Interviewer: Which surface of the target, a Streptomyces prevent-host-death family protein, does this nanobody cover?

Designer: Its N-terminal strand, nearby residues, and the end of a helix with the following loop. Every structure and binding effect here is computed, not measured.

Interviewer: The target is: MTYTLTMAADQGIQIADDGVAEVSMTEARAQLTRLIRGVREDGRPGAFTERGERRAYVVTPAMFSRVKGPSEKEKAFSELVHKLDALFQDPEFAARVAEKDPELHEVLEGGAYHLLL

The starting binder, numbered sequentially rather than by an antibody scheme, is: QVQLVESVGGLVQPGDSLRLSCAASGPSFSTNSMAWFRQVPGKEREFVSHITLNGRTHYADSVEGRFTISRDSAKRTVYLQMNTLAPEDTAAYYCAAVFLFYGSDSVEIEVDSWGQGTLVTVSS

In silico complex, binder last:
């Protein structure tokens, strides 16, 4: 691996103030491989621009997963479901639920609430 | 721009260890990869190590296995742990905030900011 200092890199890739690596649509074909390598190796998001406006981003699969992850409510519901499962596996707790609210016990024992995830 | 302040270096014996730190101030610490360079008087600055935004590390062949770069985002600090120091490691060490551009077998480094440098002397 060779490392080279550069005083002014006119690579067609410009780093914006927010850290995104920008490439104009005019330069996109020439810079595509370099842009993708920087995104993967450095962990820096990329973007294609047209007349100075970003039209599309280039991100790693990990970055994309964070954008498309479940909503905060979906995460909270999933955590609640997991905690409820753990509590209901305690036979003393399950027995108390069965005594106090037989309808709720039937729902929890059946596990139907998992289908809502 | 980022301001970079290296820790005090030192005079050490061959085989010793030394840890350098580089504190970054200013708005862009989170948007730069960080690097260490060194310079022997009369020579050009040479690459030592860098750490990417996602924490990947890379080293010059001459220091790999002996030096370790790390970064602490909470303290806005980059470290260089230098083990098994030899007289050929004697140099002024510079912290740098950088942008990295990758080729097939090369990395082009554009330096955004340099530190003032700190002298490390390993006796011969």
């Amino acid at each position: 691996m060779t490392y080279t200092l550069t005083m002014a890199a006119d690579q067609g890739i410009q780093i914006a103030d927010d850290g995104v690596a920008e490439v104009s649509m005019t330069e996109a074909r020439a810079q595509l491989t370099r842009l993708i390598r920087g995104v993967r190796e450095d962990g820096r998001p990329g973007a294609f621009t047209e007349r100075g406006e970003r039209r599309a981003y280039v991100v790693t699969p990990a970055m994309f997963s964070r954008v498309k992850g479940p909503s905060e409510k979906e995460k909270a519901f999933s955590e609640l479901v997991h905690k409820l499962d753990a509590l209901f596996q305690d036979p003393e707790f399950a027995a108390r639920v069965a005594e106090k609210d037989p309808e709720l016990h039937e729902v929890l024992e059946g596990g139907a609430y998992h289908l809502l995830l | 721009q980022v301001q970079l302040v290296e820790s005090v270096g030192g005079l050490v014996q061959p085989g010793d260890s030394l840890r350098l730190s580089c504190a970054a101030s200013g708005p862009s610490f989170s948007t730069n990869s960080m690097a260490w360079f060194r310079q022997v008087p009369g020579k050009e600055r040479e690459f030592v190590s860098h750490i990417t935004l996602n924490g990947r590390t890379h080293y010059a062949d001459s220091v790999e296995g002996r030096f370790t770069i790390s970064r602490d985002s909470a303290k806005r600090t980059v470290y260089l742990q230098m083990n098994t120091l030899a007289p050929e490691d004697t140099a002024a060490y510079y912290c740098a905030a950088v942008f990295l551009f990758y080729g097939s077998d090369s990395v082009e480094i554009e330096v955004d900011s340099w530190g003032q440098g700190t002298l490390v002397t390993v006796s011969s």

In CDR3, Glu108 hydrogen-bonds to target Gln11 and salt-bridges Arg34, while Ile109 packs against target Tyr3 and Leu5. What do E108M and I109F do to binding?

Designer: Decline, as predicted against the parent sequence, meaning the best so far. No reliable pose emerges, so contacts can't explain why.

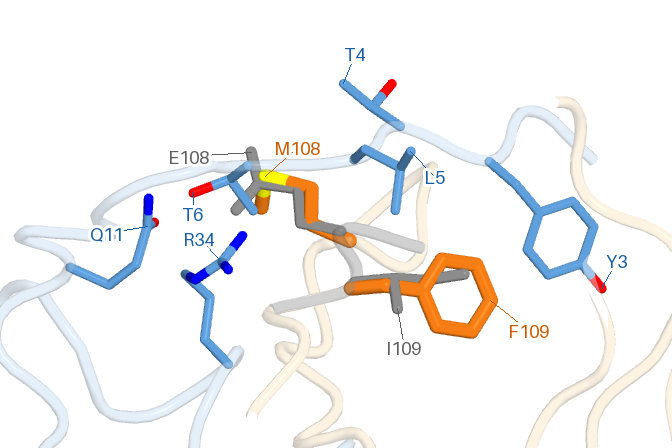
E108M and I109F near target Tyr3, Leu5, Gln11 and Arg34, with old side chains gray, new ones orange and target residues blue. These views use one predicted model apiece and draw its polar contacts as dashes; the text follows the consensus of the predictions, so the two can differ.

Interviewer: Tyr102 lies against the target helix at Arg37, Gly38, Glu41 and Asp42; Asp105 pairs backbones with target Thr2. Would I regret Y102L with D105Y?

Designer: Probably; predicted binding gets far worse, with no dependable pose. Leucine may cover the helix less well than a broad ring.

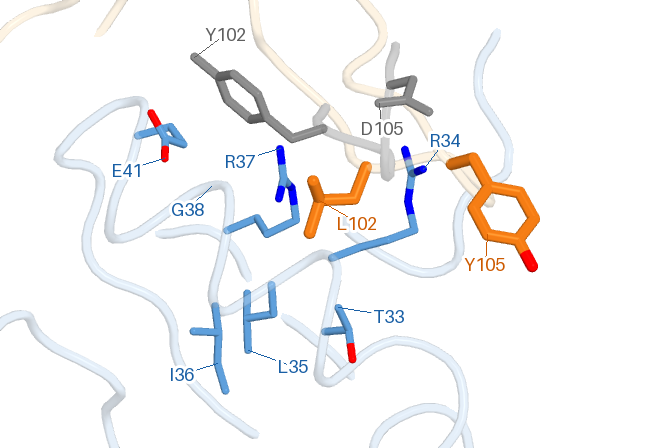
Y102L and D105Y with target Arg37, Gly38 and Glu41.

Interviewer: CDR1's Thr31 touches target Gly19 and makes a backbone hydrogen bond to Arg44; Val111 grazes target Leu5 and Thr6. Are T31I and V111N worth it?

Designer: Probably not; binding is predicted to fall sharply. The pose is uncertain, and neither edit can be singled out.

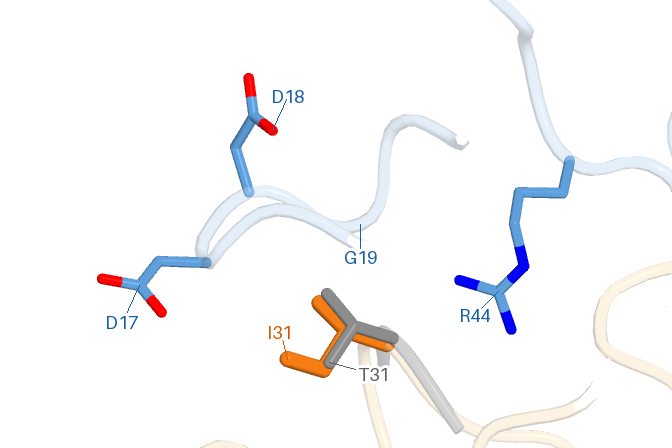
T31I near target Gly19 and Arg44.

Interviewer: Leu100 brushes target Asp42, and Phe101 rests on target Ile13 and Ile15. Does the L100F, F101L mutant gain or lose affinity?

Designer: It loses predicted affinity and has no trustworthy pose. Those isoleucines may prefer phenylalanine's larger hydrophobic face.

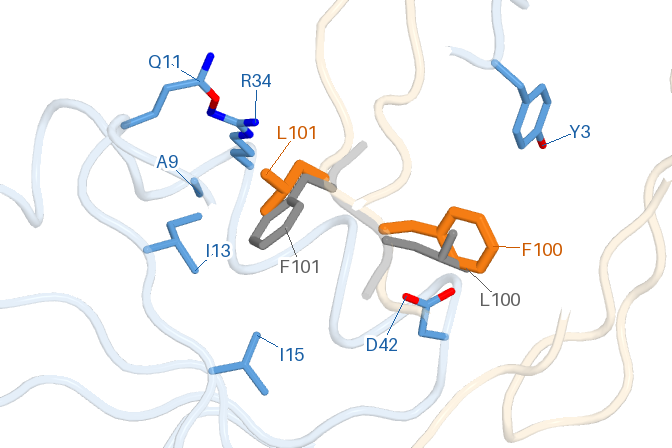
F101L and L100F near target Ile13, Ile15 and Asp42.

Interviewer: Glu110 only skims target Thr6 and Ala9. How does E110W, with L100K beside target Asp42, change affinity?

Designer: It probably lowers it greatly. The model finds no convincing pose; tryptophan may be too bulky there.

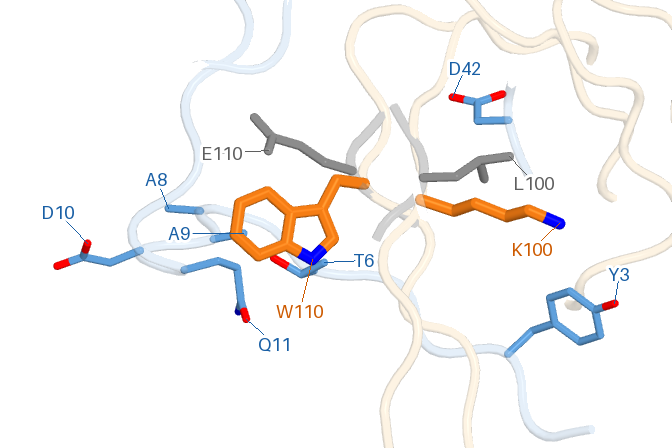
E110W and L100K near target Thr6, Ala9 and Asp42.

Interviewer: Phe99 packs against target Ile15 and Arg44. A verdict on F99A, with F101Y by the target isoleucines and E108R at the salt bridge?

Designer: Decline, and a steep predicted one, without a reliable pose. Arginine could repel target Arg34, but three edits share the result.

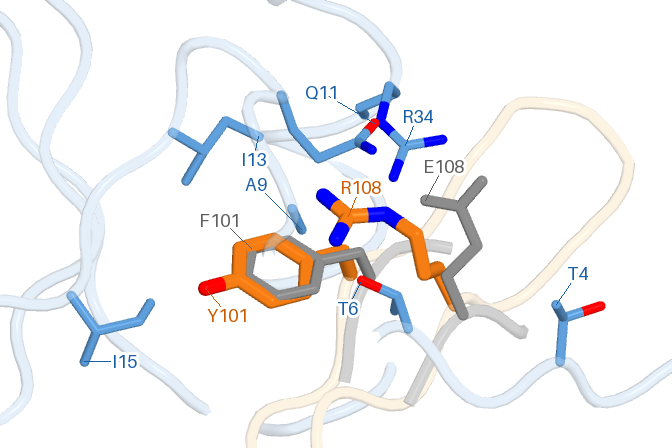
F101Y and E108R near target Ile13, Ile15 and Arg34.

Interviewer: Would I regret F99K, I109F and E110S, at the positions facing target Ile15, Tyr3 and Thr6 respectively?

Designer: No, predicted binding improves, and this becomes the parent sequence. Lys99 still touches target Ile15. Phe109 keeps target Tyr3 and the backbone bonds to Thr4 and Thr6, but loses Leu5. Ser110 packs against target Ala8 and hydrogen-bonds to its backbone, perhaps because a small side chain fits closely. I109F was also in a losing mutant, so its companions seem to matter.

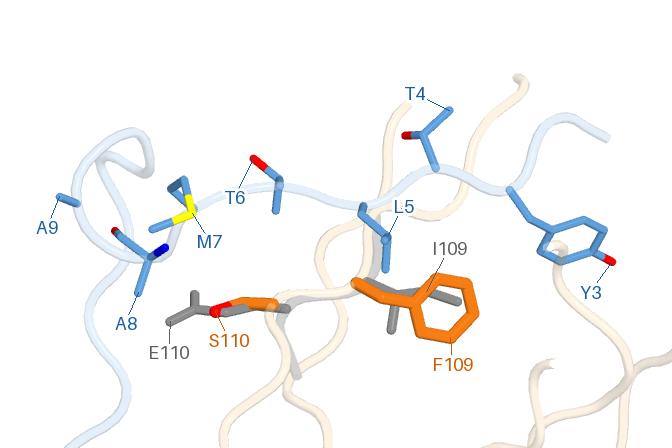
I109F and E110S near target Tyr3, Thr6 and Ala8.

Interviewer: In CDR2, His50 and His58 now hardly reach target Tyr3. Are H50M and H58L worth it?

Designer: Probably not; binding is predicted to fall. Met50 reaches target Leu5, while Leu58 holds no steady contact. Other contacts form, but binder Thr31 and Ser33 lose their hydrogen bonds and Phe37 leaves target Leu5, which may outweigh them.

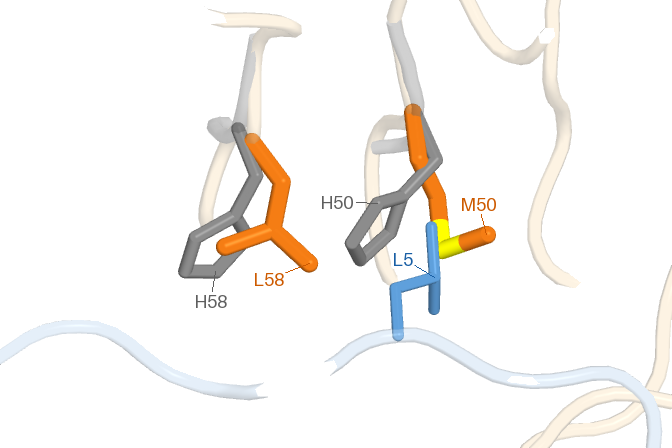
H50M and H58L with target Leu5.

Interviewer: Leu53 packs on target Asp42 and Arg44, with a backbone bond to Asp42; Lys99 touches target Ile15. Do L53D and K99E gain or lose affinity?

Designer: They lose a great deal in the prediction, and no clear pose remains. Added negative charge near target Asp42 is a plausible cause.

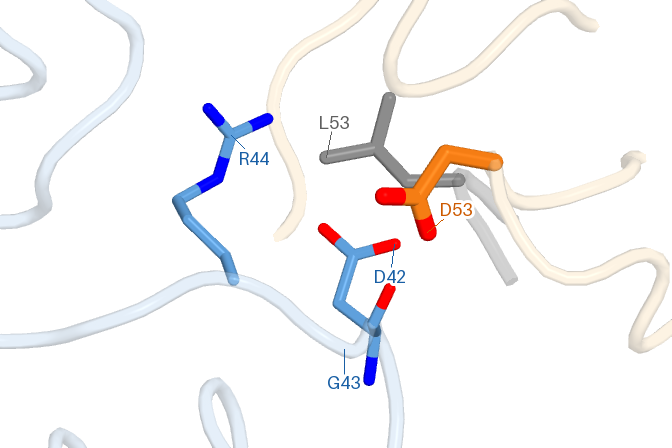
L53D near target Asp42, Gly43 and Arg44.

Interviewer: Arg56 salt-bridges target Glu41, and Glu108 contacts target Thr6, Gln11 and Arg34. How do R56N and E108M change affinity?

Designer: They probably raise it, and both carry forward. Asn56 hydrogen-bonds to target Glu41's backbone, Met108 keeps target Thr6, and binder Tyr102 gains a backbone bond to target Arg34. Both salt bridges go, so they appear dispensable, perhaps because pairing charges costs them their water. E108M lost earlier in different company, so it can't take sole credit.

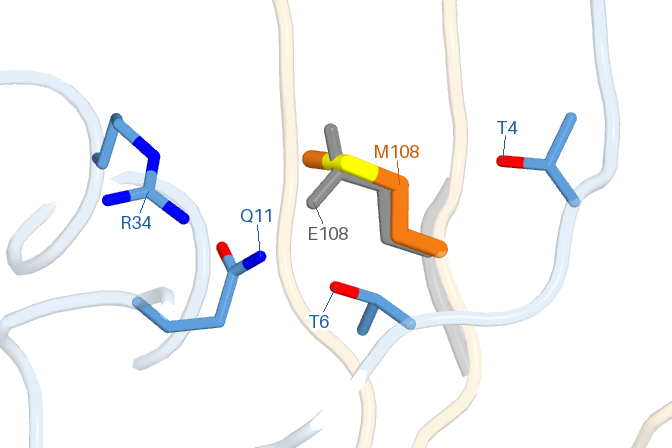
E108M near target Thr6, Gln11 and Arg34.

Interviewer: Asn56 holds target Glu41's backbone, and Phe109 lies against target Tyr3. A verdict on N56R with F109D?

Designer: Decline, predicted to be large, with the pose unresolved. Earlier parents accommodated Arg56, so I suspect the aspartate, a charge where hydrophobic packing was.

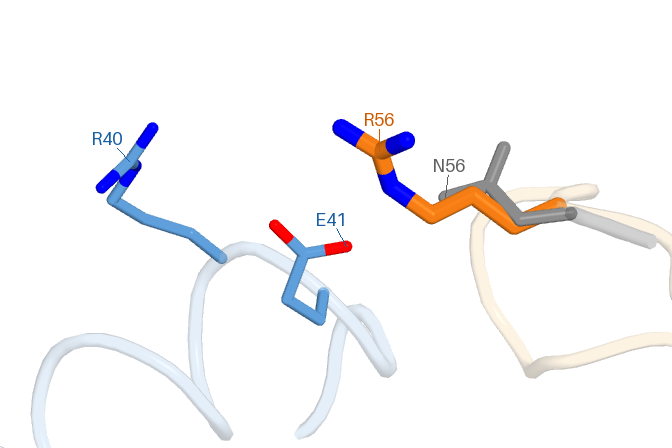
N56R near target Arg40 and Glu41.

Interviewer: Phe101 now covers target Ala8, Gln11 and Ile13, and Ser106 touches target Thr2. Would I regret F101D with S106K?

Designer: Probably; modelled binding gets much worse, with no credible pose. Aspartate likely suits that largely hydrophobic patch poorly.

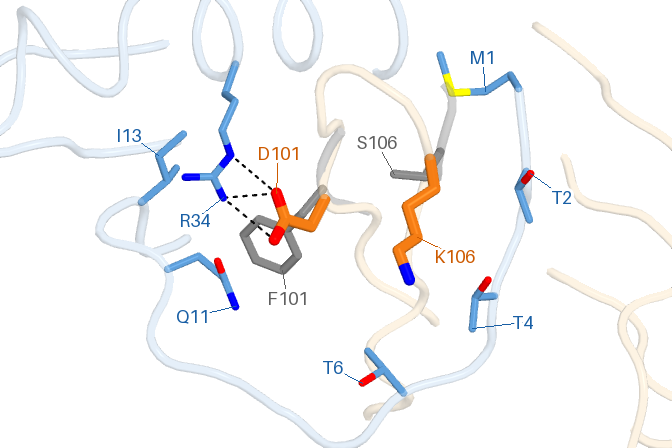
F101D and S106K near target Thr2, Gln11 and Ile13.

Interviewer: His58 grazes target Tyr3, and Asp105 pairs backbones with target Thr2. Are H58Y and D105N worth it?

Designer: Probably, yes. A gain is predicted, and both join the parent sequence. Tyr58 hydrogen-bonds to target Glu41, Asn105 keeps the backbone pairing, and binder His50 packs on target Tyr3. Tyrosine's long reach and hydroxyl, which leucine lacked, may help, though neither edit is tested alone. Binder Lys99 now sits near the like-charged target Arg44.

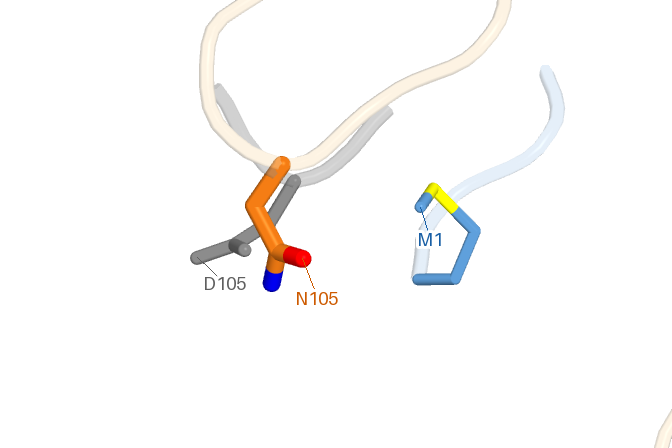
D105N near target Met1.

Interviewer: Asn32 brushes target Arg44, Phe101 spans target Ala8, Gln11, Ile13 and Ile15, and Ser110 touches target Ala8. Do N32D, F101E and S110T gain or lose affinity?

Designer: They lose heavily, the prediction says, leaving no settled pose. Every mutant replacing Phe101 has fallen, suggesting its plain ring matters, though other edits always came along.

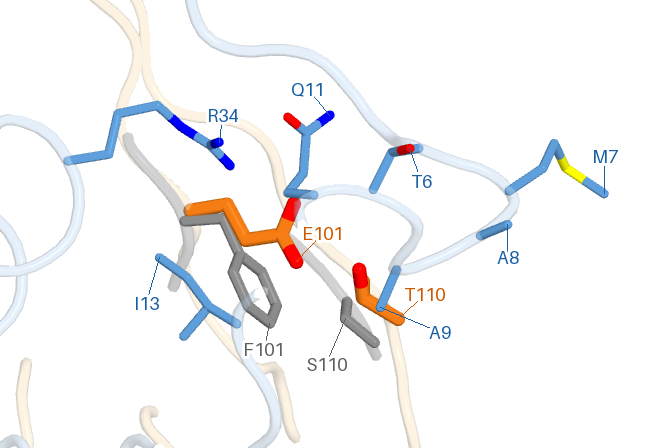
F101E and S110T near target Ala8, Gln11 and Ile13.

Interviewer: Val107 pairs backbones with target Thr2 and Thr4 and packs on Tyr3. How does V107Y, with S110L beside target Ala8, change affinity?

Designer: It probably lowers it a lot. The pose is unreliable, but larger side chains could crowd the paired strands.

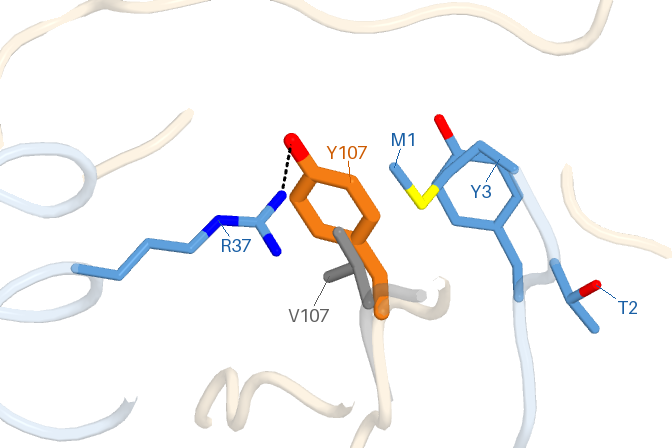
V107Y near target Met1, Thr2 and Tyr3.

Interviewer: Thr52 nestles against target Glu41 and Asp42, bonding to Glu41's backbone; Asn105 pairs with target Thr2. A verdict on T52R with N105G?

Designer: Decline, a large one as computed, with no firm pose. Arginine may not fit despite the acidic neighbours, or glycine may loosen the loop.

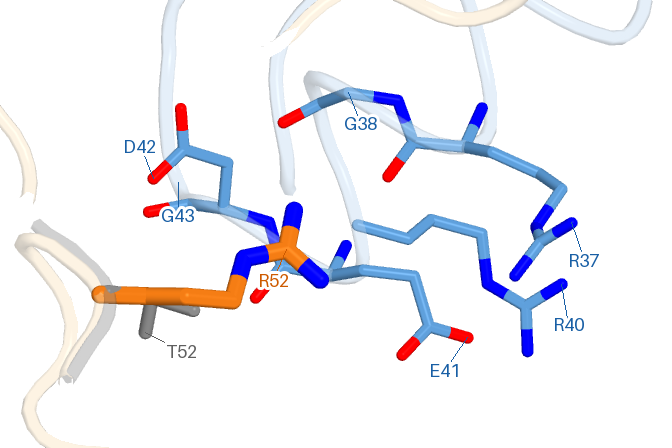
T52R near target Glu41 and Asp42.

Interviewer: Ser33 hydrogen-bonds to target Asp42, Ser106 touches target Thr2, and Val111 skims target Leu5. Would I regret S33F, S106R and V111P?

Designer: Probably; predicted binding is far worse and the pose uncertain. Phenylalanine cannot make serine's side-chain hydrogen bond, and proline may distort the loop.

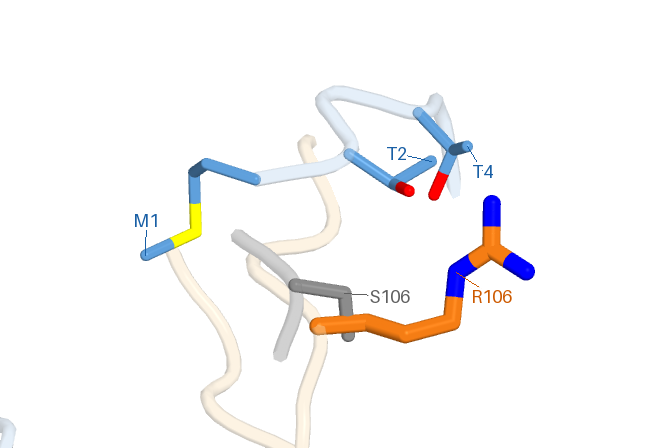
S106R near target Met1, Thr2 and Thr4.

Interviewer: With Ser106 on target Thr2 and Phe109 on target Tyr3, are S106V and F109Y worth it?

Designer: Probably not; a steep fall is predicted, without a usable pose. Contacts don't explain why such modest edits cost so much.

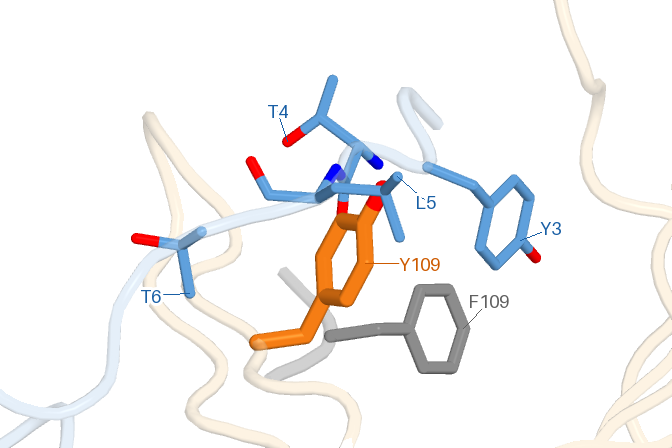
S106V's companion edit F109Y near target Tyr3, Leu5 and Thr6.

Interviewer: Which design comes out best?

Designer: The one carrying R56N, H58Y, F99K, D105N, E108M, I109F and E110S. Its predicted binding is far better than the start's, with a moderately confident interface.

Its sequence is: QVQLVESVGGLVQPGDSLRLSCAASGPSFSTNSMAWFRQVPGKEREFVSHITLNGNTYYADSVEGRFTISRDSAKRTVYLQMNTLAPEDTAAYYCAAVKLFYGSNSVMFSVDSWGQGTLVTVSS

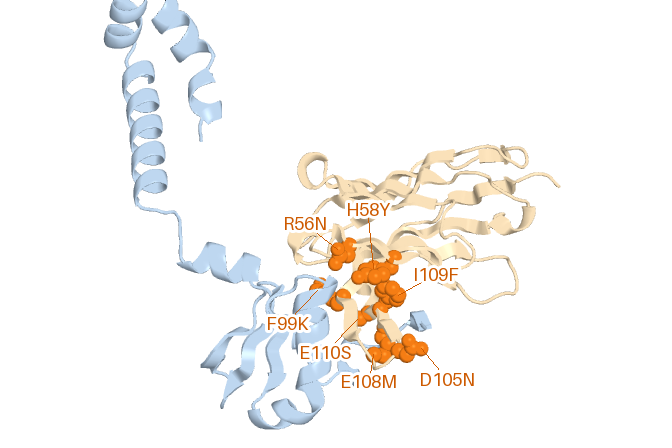
The whole final complex, with the target pale blue, the binder pale orange and changed side chains as orange spheres.

Interviewer: What does this target want from a binder?

Designer: The predictions favor CDR3 pairing backbones with target Thr2, Thr4 and Thr6 through binder positions 105, 107 and 109. They keep valine at 107, a hydrophobe at 109 and small serines at 106 and 110, with framework Phe37, Phe47 and Trp114 covering target Tyr3 and Leu5. Binder Phe101 suits the target's isoleucine patch, and Tyr102 its helix.

Around target Glu41 and Asp42, they favor neutral hydrogen-bonding residues, binder Ser33, Thr52, Asn56 and Tyr58, alongside Leu53's packing, and the starting salt bridges seem optional. They argue against acids at binder 53, 101 and 109, and extra bulk at 33, 52, 106, 107 and 110. Every mutant combines edits, so these preferences remain inferences.